The target is a TRASH domain-containing protein from Chloroflexota.

Target (residues unprefixed): MGILDIFRKKPATAVDPVCHMTVEKESARATSEYEGETYYFCAPGCKHTFDEDPPKFIGADKPAVEM

Starting antibody Fv (heavy chain H:, light chain L:, each numbered sequentially): VH: EVQLVESGGGLVQPGGSLRLSCAASGFTFSDYIMNWVRQAPGKGLEWVGEILSKSQNYTTHYAESVKGRFTISRDDSKNSLYLQMNSLKTEDTAVYYCARTDNNYDYDDRSFDSLDPWGQGTTVTVSS VL: DIVMTQTPLSLSVTPGQPASISCKSSQSLTLTPRLTLLNWVLQKPGQSPQRLIYEASRRASGVPDRFSGSGSGTDFTLKISRVEAEDVGVYYCMQALNLYTFGQGTKLEIK

The predicted pose of the binder on its target:
């Protein structure tokens, strides 16, 4: 592991863009790649929802569910 | 005919260990998330844990009540799911079921994360 | 953890009469208007659990149409339009958004 890798180390957790739950990246139940970014999900259903229309869930503070 | 058959239950003393097995047939086992669910005598269902598929690096998750004591593993070449139970307590006494997460459908079957099928169960009794 | 609360915990029903079981979750299980991660499971006496309803309202294969599920968000209902003797057992709701959690179960008996 080089010094540059240390400075570029990504957070160990992410927020599921669909349900807004915090997930650990190493144990995420599902992931997707979209436009060079990796997204992490708490459930396969969240991944499926994201994959149908990724731009809907990308961006600050958008609600996961319209209810 | 998708089928799950559990085995390995028995009587064990508190602090002991036991290993359960679940034999799968009738589906491509390696593609599915597999689960253990238990039911204490006269009580409701309690999810114990899961192991994800090979494509998800066999990641495991556990209920808080068993974390650190139970280990789920699988051998896809034998279509088998396992539950290693260590440091057993009397409250671990239950019928243990294996269950498949049914989430391979991609159009009209947007039903994800249901449990189907379930095995017949194997009984674990933890008693002095 | 998502807490699942069922009411009632026990039902005694005359054959031919309707039954209704409520399930509440501590957070929304609805991801889109067409996708809700709520399941119903039936355990008949002496048998293993079996899938009954998935996605809140979709009947599993072989489940009679007298069973219907409804609800979204945090409030869900399972209804049996006309209870039959074979419907006896314990009914569980189960959330599938954050791993899996079952409700306490509702025992259905024939009066």
């Amino acid at each position: 592991m080089g010094i540059l890798d240390i400075f570029r180390k990504k957070p160990a957790t992410a927020v599921d863009p669909v349900c807004h739950m915090t997930v650990e990246k190493e144990s995420a139940r599902a992931t997707s790649e979209y436009e060079g970014e990796t997204y992490y999900f708490c459930a396969p259903g969240c991944k499926h929802t994201f994959d149908e229309d990724p731009p809907k869930f990308i961006g600050a503070d958008k609600p996961a569910v319209e209810m | 005919e998708v089928q799950l058959v559990e085995s390995g239950g028995g009587l064990v003393q508190p602090g002991g260990s036991l290993r359960l097995s679940c034999a799968a047939s009738g589906f491509t086992f390696s593609d599915y998330i597999m689960n253990w669910v238990r039911q204490a005598p006269g009580k409701g269902l309690e999810w114990v844990g899961e192991i994800l598929s090979k494509s998800q690096n066999y990641t495991t998750h556990y209920a808080e009540s068993v974390k650190g004591r139970f280990t789920i593993s699988r051998d896809d070449s034998k279509n088998s799911l396992y539950l290693q139970m260590n440091s057993l307590k009397t409250e671990d006494t239950a019928v243990y079921y294996c269950a498949r997460t049914d989430n391979n459908y991609d159009y009209d079957d947007r039903s994800f994360d249901s449990l189907d099928p379930w095995g017949q169960g194997t009984t674990v009794t933890v008693s002095s | 953890d998502i807490v699942m609360t069922q009411t009632p915990l026990s039902l005694s029903v005359t054959p031919g009469q309707p039954a209704s079981i409520s399930c509440k979750s501590s957070q929304s299980l609805t991801l889109t208007p067409r996708l809700t991660l709520l399941n119903w499971v039936l355990q008949k006496p002496g048998q293993s659990p079996q899938r009954l309803i998935y996605e809140a309202s979709r009947r599993a294969s072989g489940v009679p149409d007298r069973f219907s599920g409804s609800g979204s968000g945090t409030d869900f209902t399972l209804k049996i339009s006309r209870v039959e003797a074979e419907d006896v057992g314990v009914y569980y709701c189960m959330q599938a958004l954050n791993l899996y959690t079952f409700g306490q179960g509702t025992k259905l008996e024939i009066k």

All structures and binding outcomes here are computed, and none has been tested experimentally.

Q: Is predicted binding better after N to W at position H:103 and T to R at position L:30? H:N103 grazes P44; L:T30 has no lasting contact.

A: No, it is far worse, so the starting design remains the template, the best so far. The variant cannot be placed confidently, leaving the cause unclear.

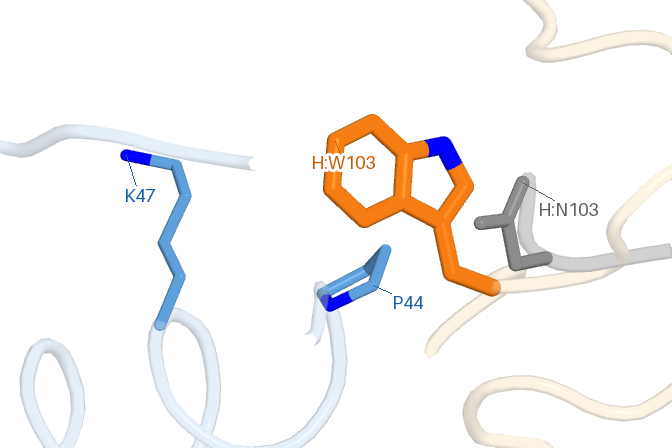
N to W at position H:103 near P44 and K47, with the old side chain gray, the new orange and the target blue. Throughout, dashed lines are the polar contacts of just the one model drawn; only those that persist from model to model count as bonds in the text.

Q: H:D113, L:L35 and L:N98 rest against P44, G45 and M21, respectively. Can D to L at position H:113, L to T at position L:35 and N to W at position L:98 beat the template?

A: No, predicted binding falls far short, with no reliable pose. Three contacting residues change together, so none takes the blame alone.

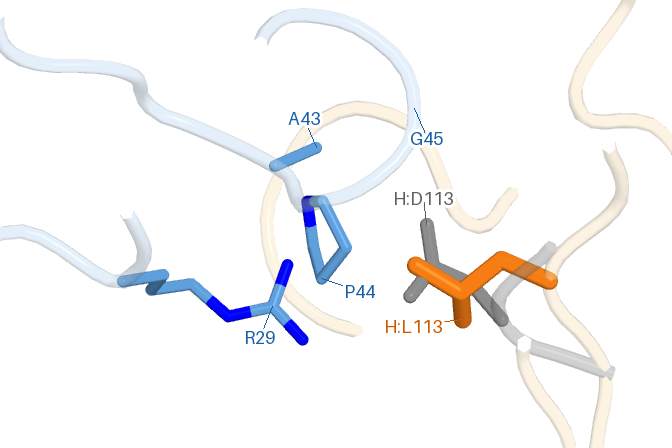
D to L at position H:113, overlaid on the template's pose near P44 and G45.

Q: Which ranks higher, the template or D to R at position H:113, T to I at position L:32 and L to D at position L:97? The originals touch P44, T49 and the C19/C42 pair, respectively.

A: The template is predicted to bind more strongly. The variant's placement is uncertain; reversing one charge or burying another may hurt.

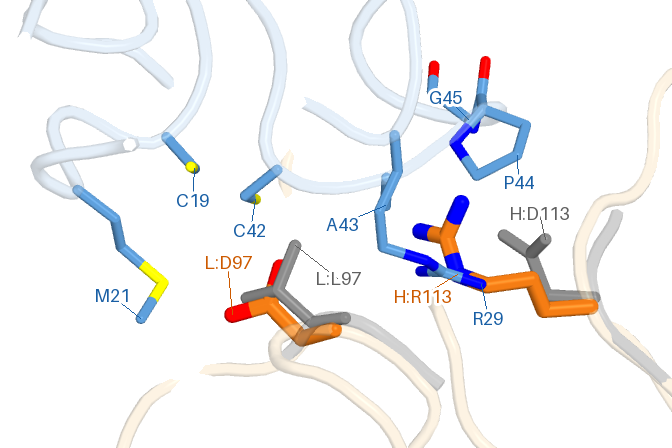
D to R at position H:113 and L to D at position L:97, overlaid on the template's pose near P44, C19 and C42.

Q: H:R110 touches H48 and salt-bridges E52; L:L31 lies against V18, G45 and C46. Is binding better after R to V at position H:110 and L to D at position L:31?

A: No, it is predicted to be worse. No dependable pose emerges; losing the bridge or putting charge against nonpolar surface could be responsible.

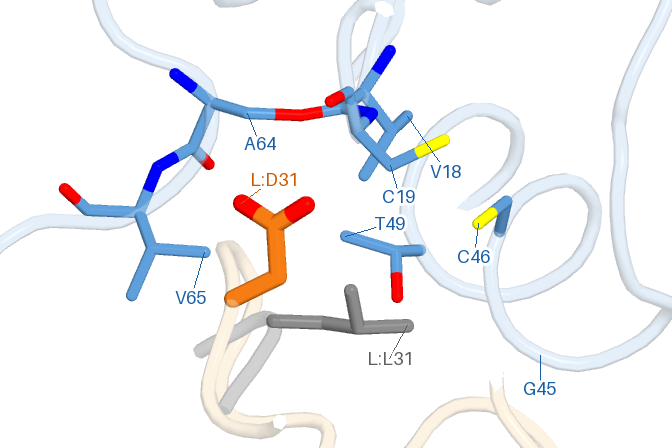
L to D at position L:31, overlaid on the template's pose near V18, G45 and C46.

Q: Can a variant with N to G at position H:103 and Y to E at position L:100 out-bind the template? H:N103 brushes P44; L:Y100 hydrogen-bonds to R29.

A: No, it falls short in the prediction. Glutamate could in principle pair with R29, but without a trustworthy pose, contacts explain nothing.

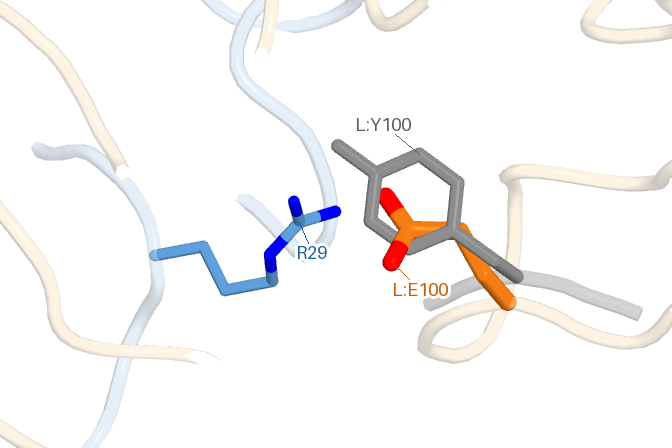
Y to E at position L:100, with R29.

Q: Which binds more strongly, the template, with H:D113 against P44, or D to M at position H:113 alone?

A: The template, by a wide predicted margin. The variant finds no convincing pose, suggesting that this CDR-H3 site needs aspartate's charge or compactness.

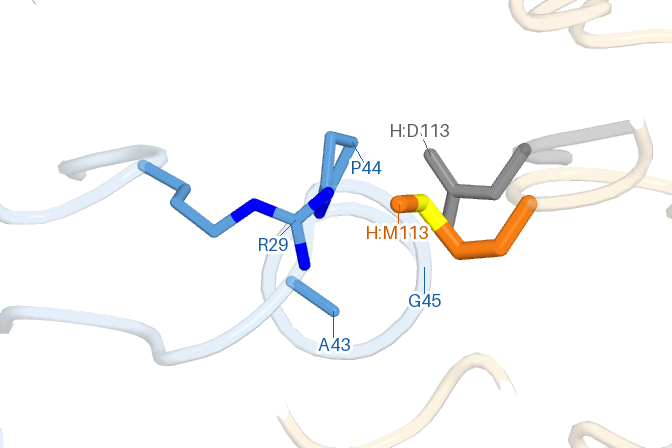
D to M at position H:113, with P44 and G45.

Q: L:T30, in CDR-L1, has no regular target partner. Is binding better after T to M at position L:30?

A: Not better; the prediction is about unchanged, and the template stays. Methionine also finds no partner, probably explaining the tie. Elsewhere, H:E50 gains packing against R29 and L:L35 leaves G45.

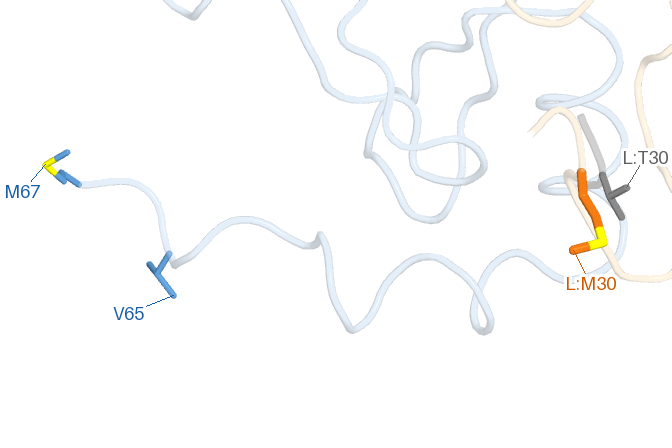
T to M at position L:30, with V65 and M67.

Q: H:F112 leans on G45 and H48, and L:Y100 hydrogen-bonds to R29. Can F to N at position H:112 with Y to F at position L:100 beat the template?

A: No, predicted binding ties, and neither edit is kept. H:N112 holds no contact and L:F100 only skims R29, so the original interactions seem dispensable here.

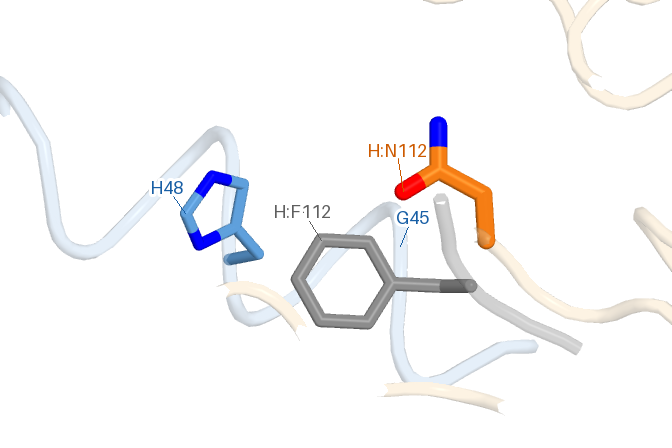
F to N at position H:112, with G45 and H48.

Q: How does L to F at position L:31 rank against the template, whose leucine meets V18, G45 and C46?

A: The template's predicted binding is far stronger. The variant lacks a credible pose; the ring may be too bulky for this spot.

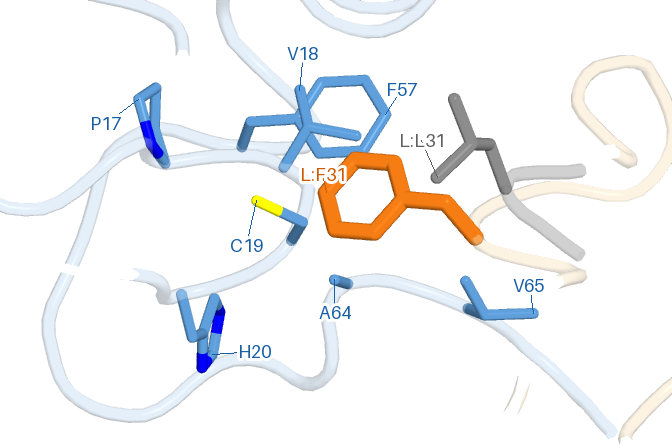
L to F at position L:31, overlaid on the template's pose near V18 and C19.

Q: Is binding better after Y to P at position H:107 and L to Q at position L:31? H:Y107 has no lasting contact; L:L31 touches V18, G45 and C46.

A: Better, yes, by prediction, and this becomes the template. L:Q31 meets C19, while H:P107 stays unengaged. H:F112 gains P44, H:D113 salt-bridges R29, and L:L97 loses C42. Proline may stiffen CDR-H3, or glutamine may fit better; the effects are not separated.

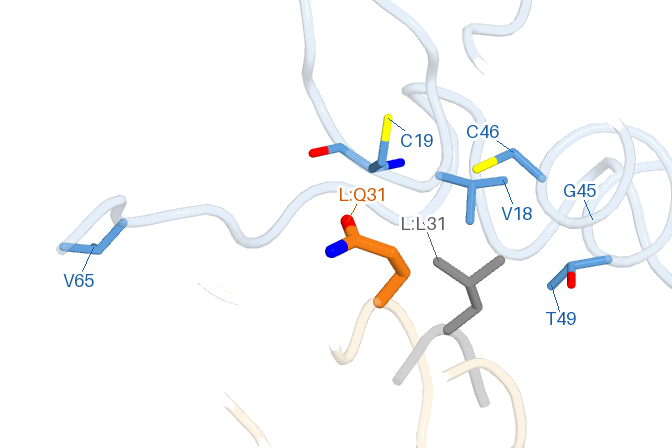
L to Q at position L:31, with V18 and C19.

Q: H:Q56, in CDR-H2, just brushes R29. Can the variant with Q to Y at position H:56 out-bind the template?

A: Yes, it is predicted to, and the edit is kept. H:Y56 lies against A30 and hydrogen-bonds to the T31 backbone, while L:T32 gains F57. Tyrosine probably anchors the loop to this target strand.

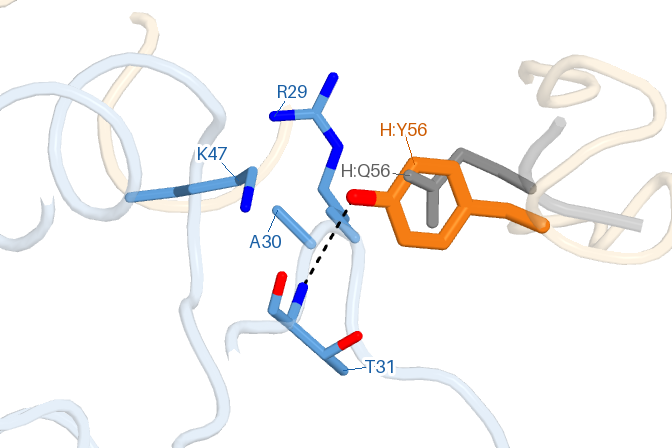
Q to Y at position H:56, with A30 and T31.

Q: H:N103 grazes P44, H:Y105 touches H48, and L:Q31 meets C19. How do N to D at position H:103, Y to D at position H:105 and Q to P at position L:31 together rank against the template?

A: The variant appears stronger in the prediction and becomes the template. Both aspartates hydrogen-bond to H48, L:P31 covers V18 and C19, and L:T32 loses F57. Carboxylates plausibly suit the histidine, and compact proline the nonpolar loop, but the credit cannot be divided.

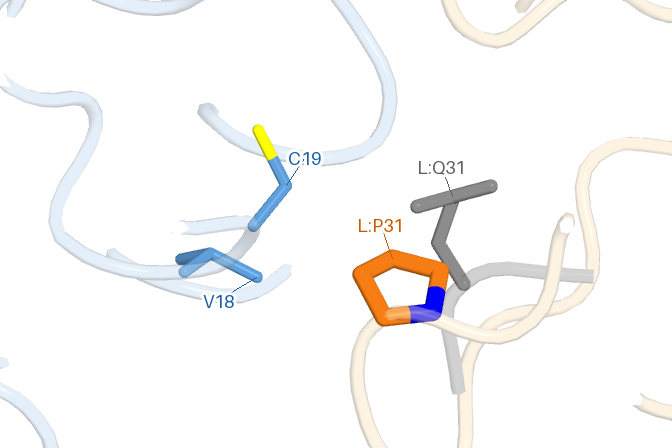
Q to P at position L:31, with V18 and C19.

Q: H:D113 now touches P44 and hydrogen-bonds to the G45 backbone. Is binding better after D to G at position H:113?

A: No, it is predicted to be far worse, with no reliable placement. Glycine has no side chain to accept that bond, probably removing an anchor at the start of the target's helix.

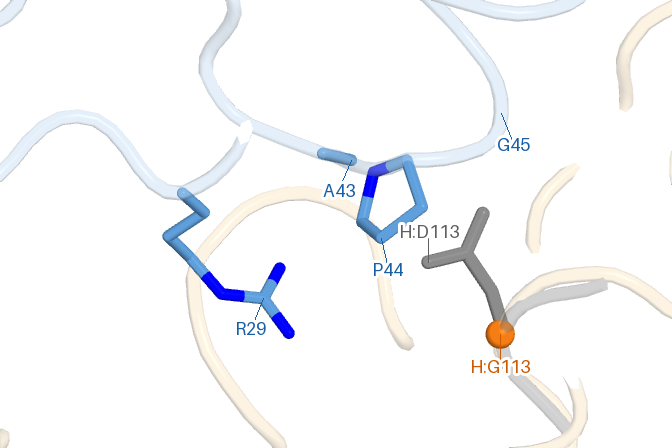
D to G at position H:113, overlaid on the template's pose near P44 and G45.

Q: H:Y56 holds A30 and T31, H:D103 bonds to H48, and H:F112 touches G45 and H48. Can Y to N at position H:56, D to H at position H:103 and F to V at position H:112 beat the template?

A: No, predicted binding falls short. H:N56 only grazes R29 and A30, H:H103 disengages, and H:V112 shifts to P44. The lost hydrogen bonds and packing may outweigh L:T32 regaining F57.

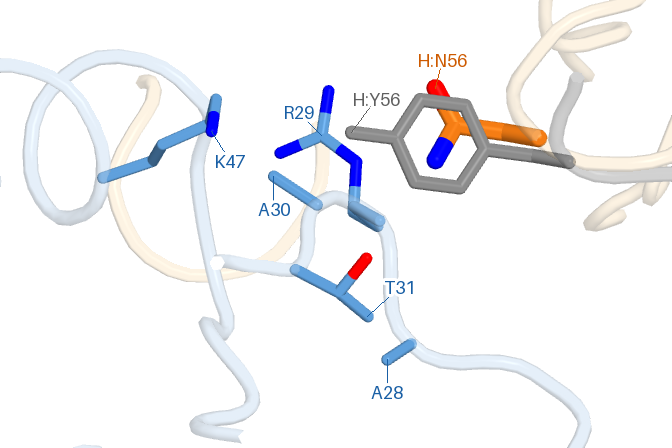
Y to N at position H:56, with R29, A30 and T31.

Q: In CDR-L3, L:L97 touches C19 and M21, and L:Y100 skims R29. Which ranks higher, the template or L to I at position L:97 with Y to D at position L:100?

A: The template is predicted to bind more strongly. L:I97 keeps only M21, L:D100 has no steady partner, and H:H61 loses R29. Thinner packing is a plausible cause.

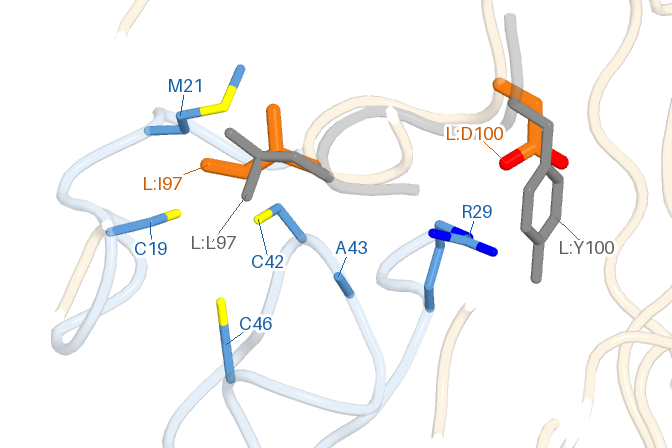
L to I at position L:97 and Y to D at position L:100, with C19, M21 and R29.

Q: Is binding better after T to D at position H:101 and D to G at position H:113? H:T101 has no lasting contact; H:D113 holds P44 and the G45 backbone.

A: No, the prediction is far worse, without a dependable pose. An aspartate elsewhere in CDR-H3 apparently cannot replace H:D113.

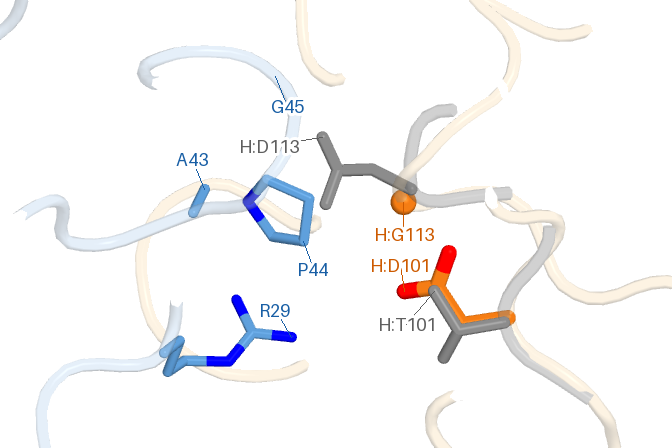
T to D at position H:101 and D to G at position H:113, overlaid on the template's pose near P44 and G45.

Q: H:Y56 rests on A30 and T31 and hydrogen-bonds to the T31 backbone. Can Y to F at position H:56 beat the template?

A: No, modelled binding falls short. Phenylalanine keeps the packing but loses the bond, suggesting that tyrosine's hydroxyl matters.

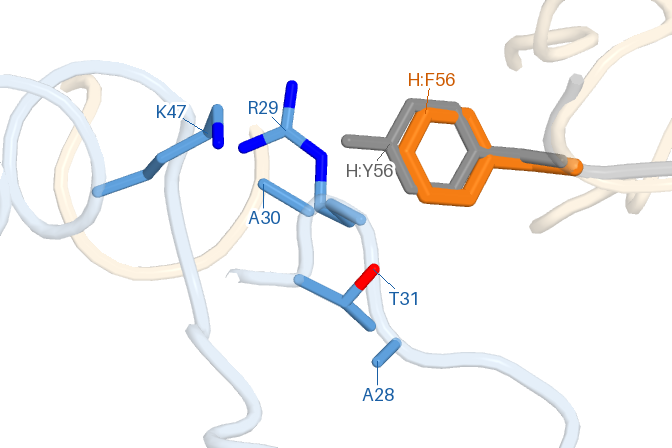
Y to F at position H:56, with A30 and T31.

Q: H:E50 salt-bridges R29; H:D105 touches and hydrogen-bonds to H48. Which binds more strongly, the template or E to D at position H:50 with D to R at position H:105?

A: Neither; they look equivalent in the prediction, so the template stays. Both replacements preserve those interactions, suggesting that position H:105 need not be acidic.

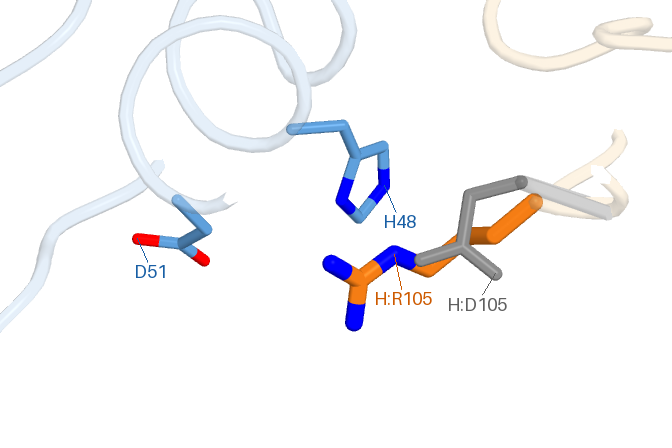
D to R at position H:105, with H48 and D51.

The best design overall carries H:Y56, H:D103, H:D105, H:P107 and L:P31. Its predicted binding ranks far above the start, with moderate confidence in the interface.

Its sequence: VH: EVQLVESGGGLVQPGGSLRLSCAASGFTFSDYIMNWVRQAPGKGLEWVGEILSKSYNYTTHYAESVKGRFTISRDDSKNSLYLQMNSLKTEDTAVYYCARTDDNDDPDDRSFDSLDPWGQGTTVTVSS VL: DIVMTQTPLSLSVTPGQPASISCKSSQSLTPTPRLTLLNWVLQKPGQSPQRLIYEASRRASGVPDRFSGSGSGTDFTLKISRVEAEDVGVYYCMQALNLYTFGQGTKLEIK

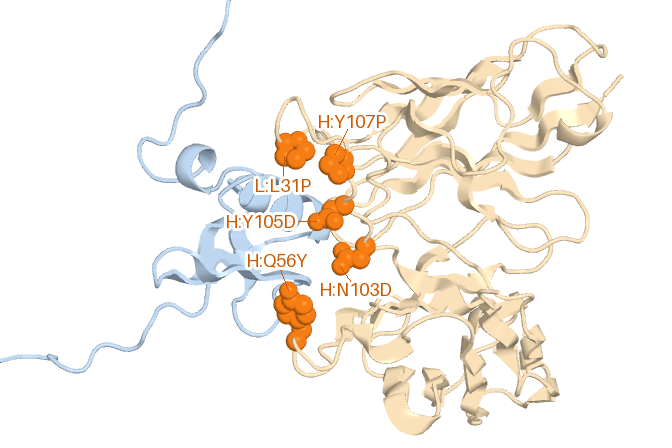
The final complex, with the target pale blue, the binder pale orange and side chains that differ from the start as orange spheres.

The predictions most clearly favor two side chains that hydrogen-bond to the target's backbone: aspartate at H:113 for G45, and tyrosine at H:56 for T31. Along the helix, they favor hydrogen-bonding partners for H48 at H:103 and H:105, though these only change alongside other edits, while H:R110 pairs with E52.

Around V18, C19 and M21, the favored design uses modest nonpolar side chains, L:P31 and L:L97. R29 takes an acid at H:50, with packing from H:L52, H:H61 and L:L99.

The predictions argue against replacing H:D113, removing the hydroxyl at H:56 or placing phenylalanine at L:31. Acids at L:31, L:97 and L:100 also look unfavorable, although that evidence comes only from combined edits.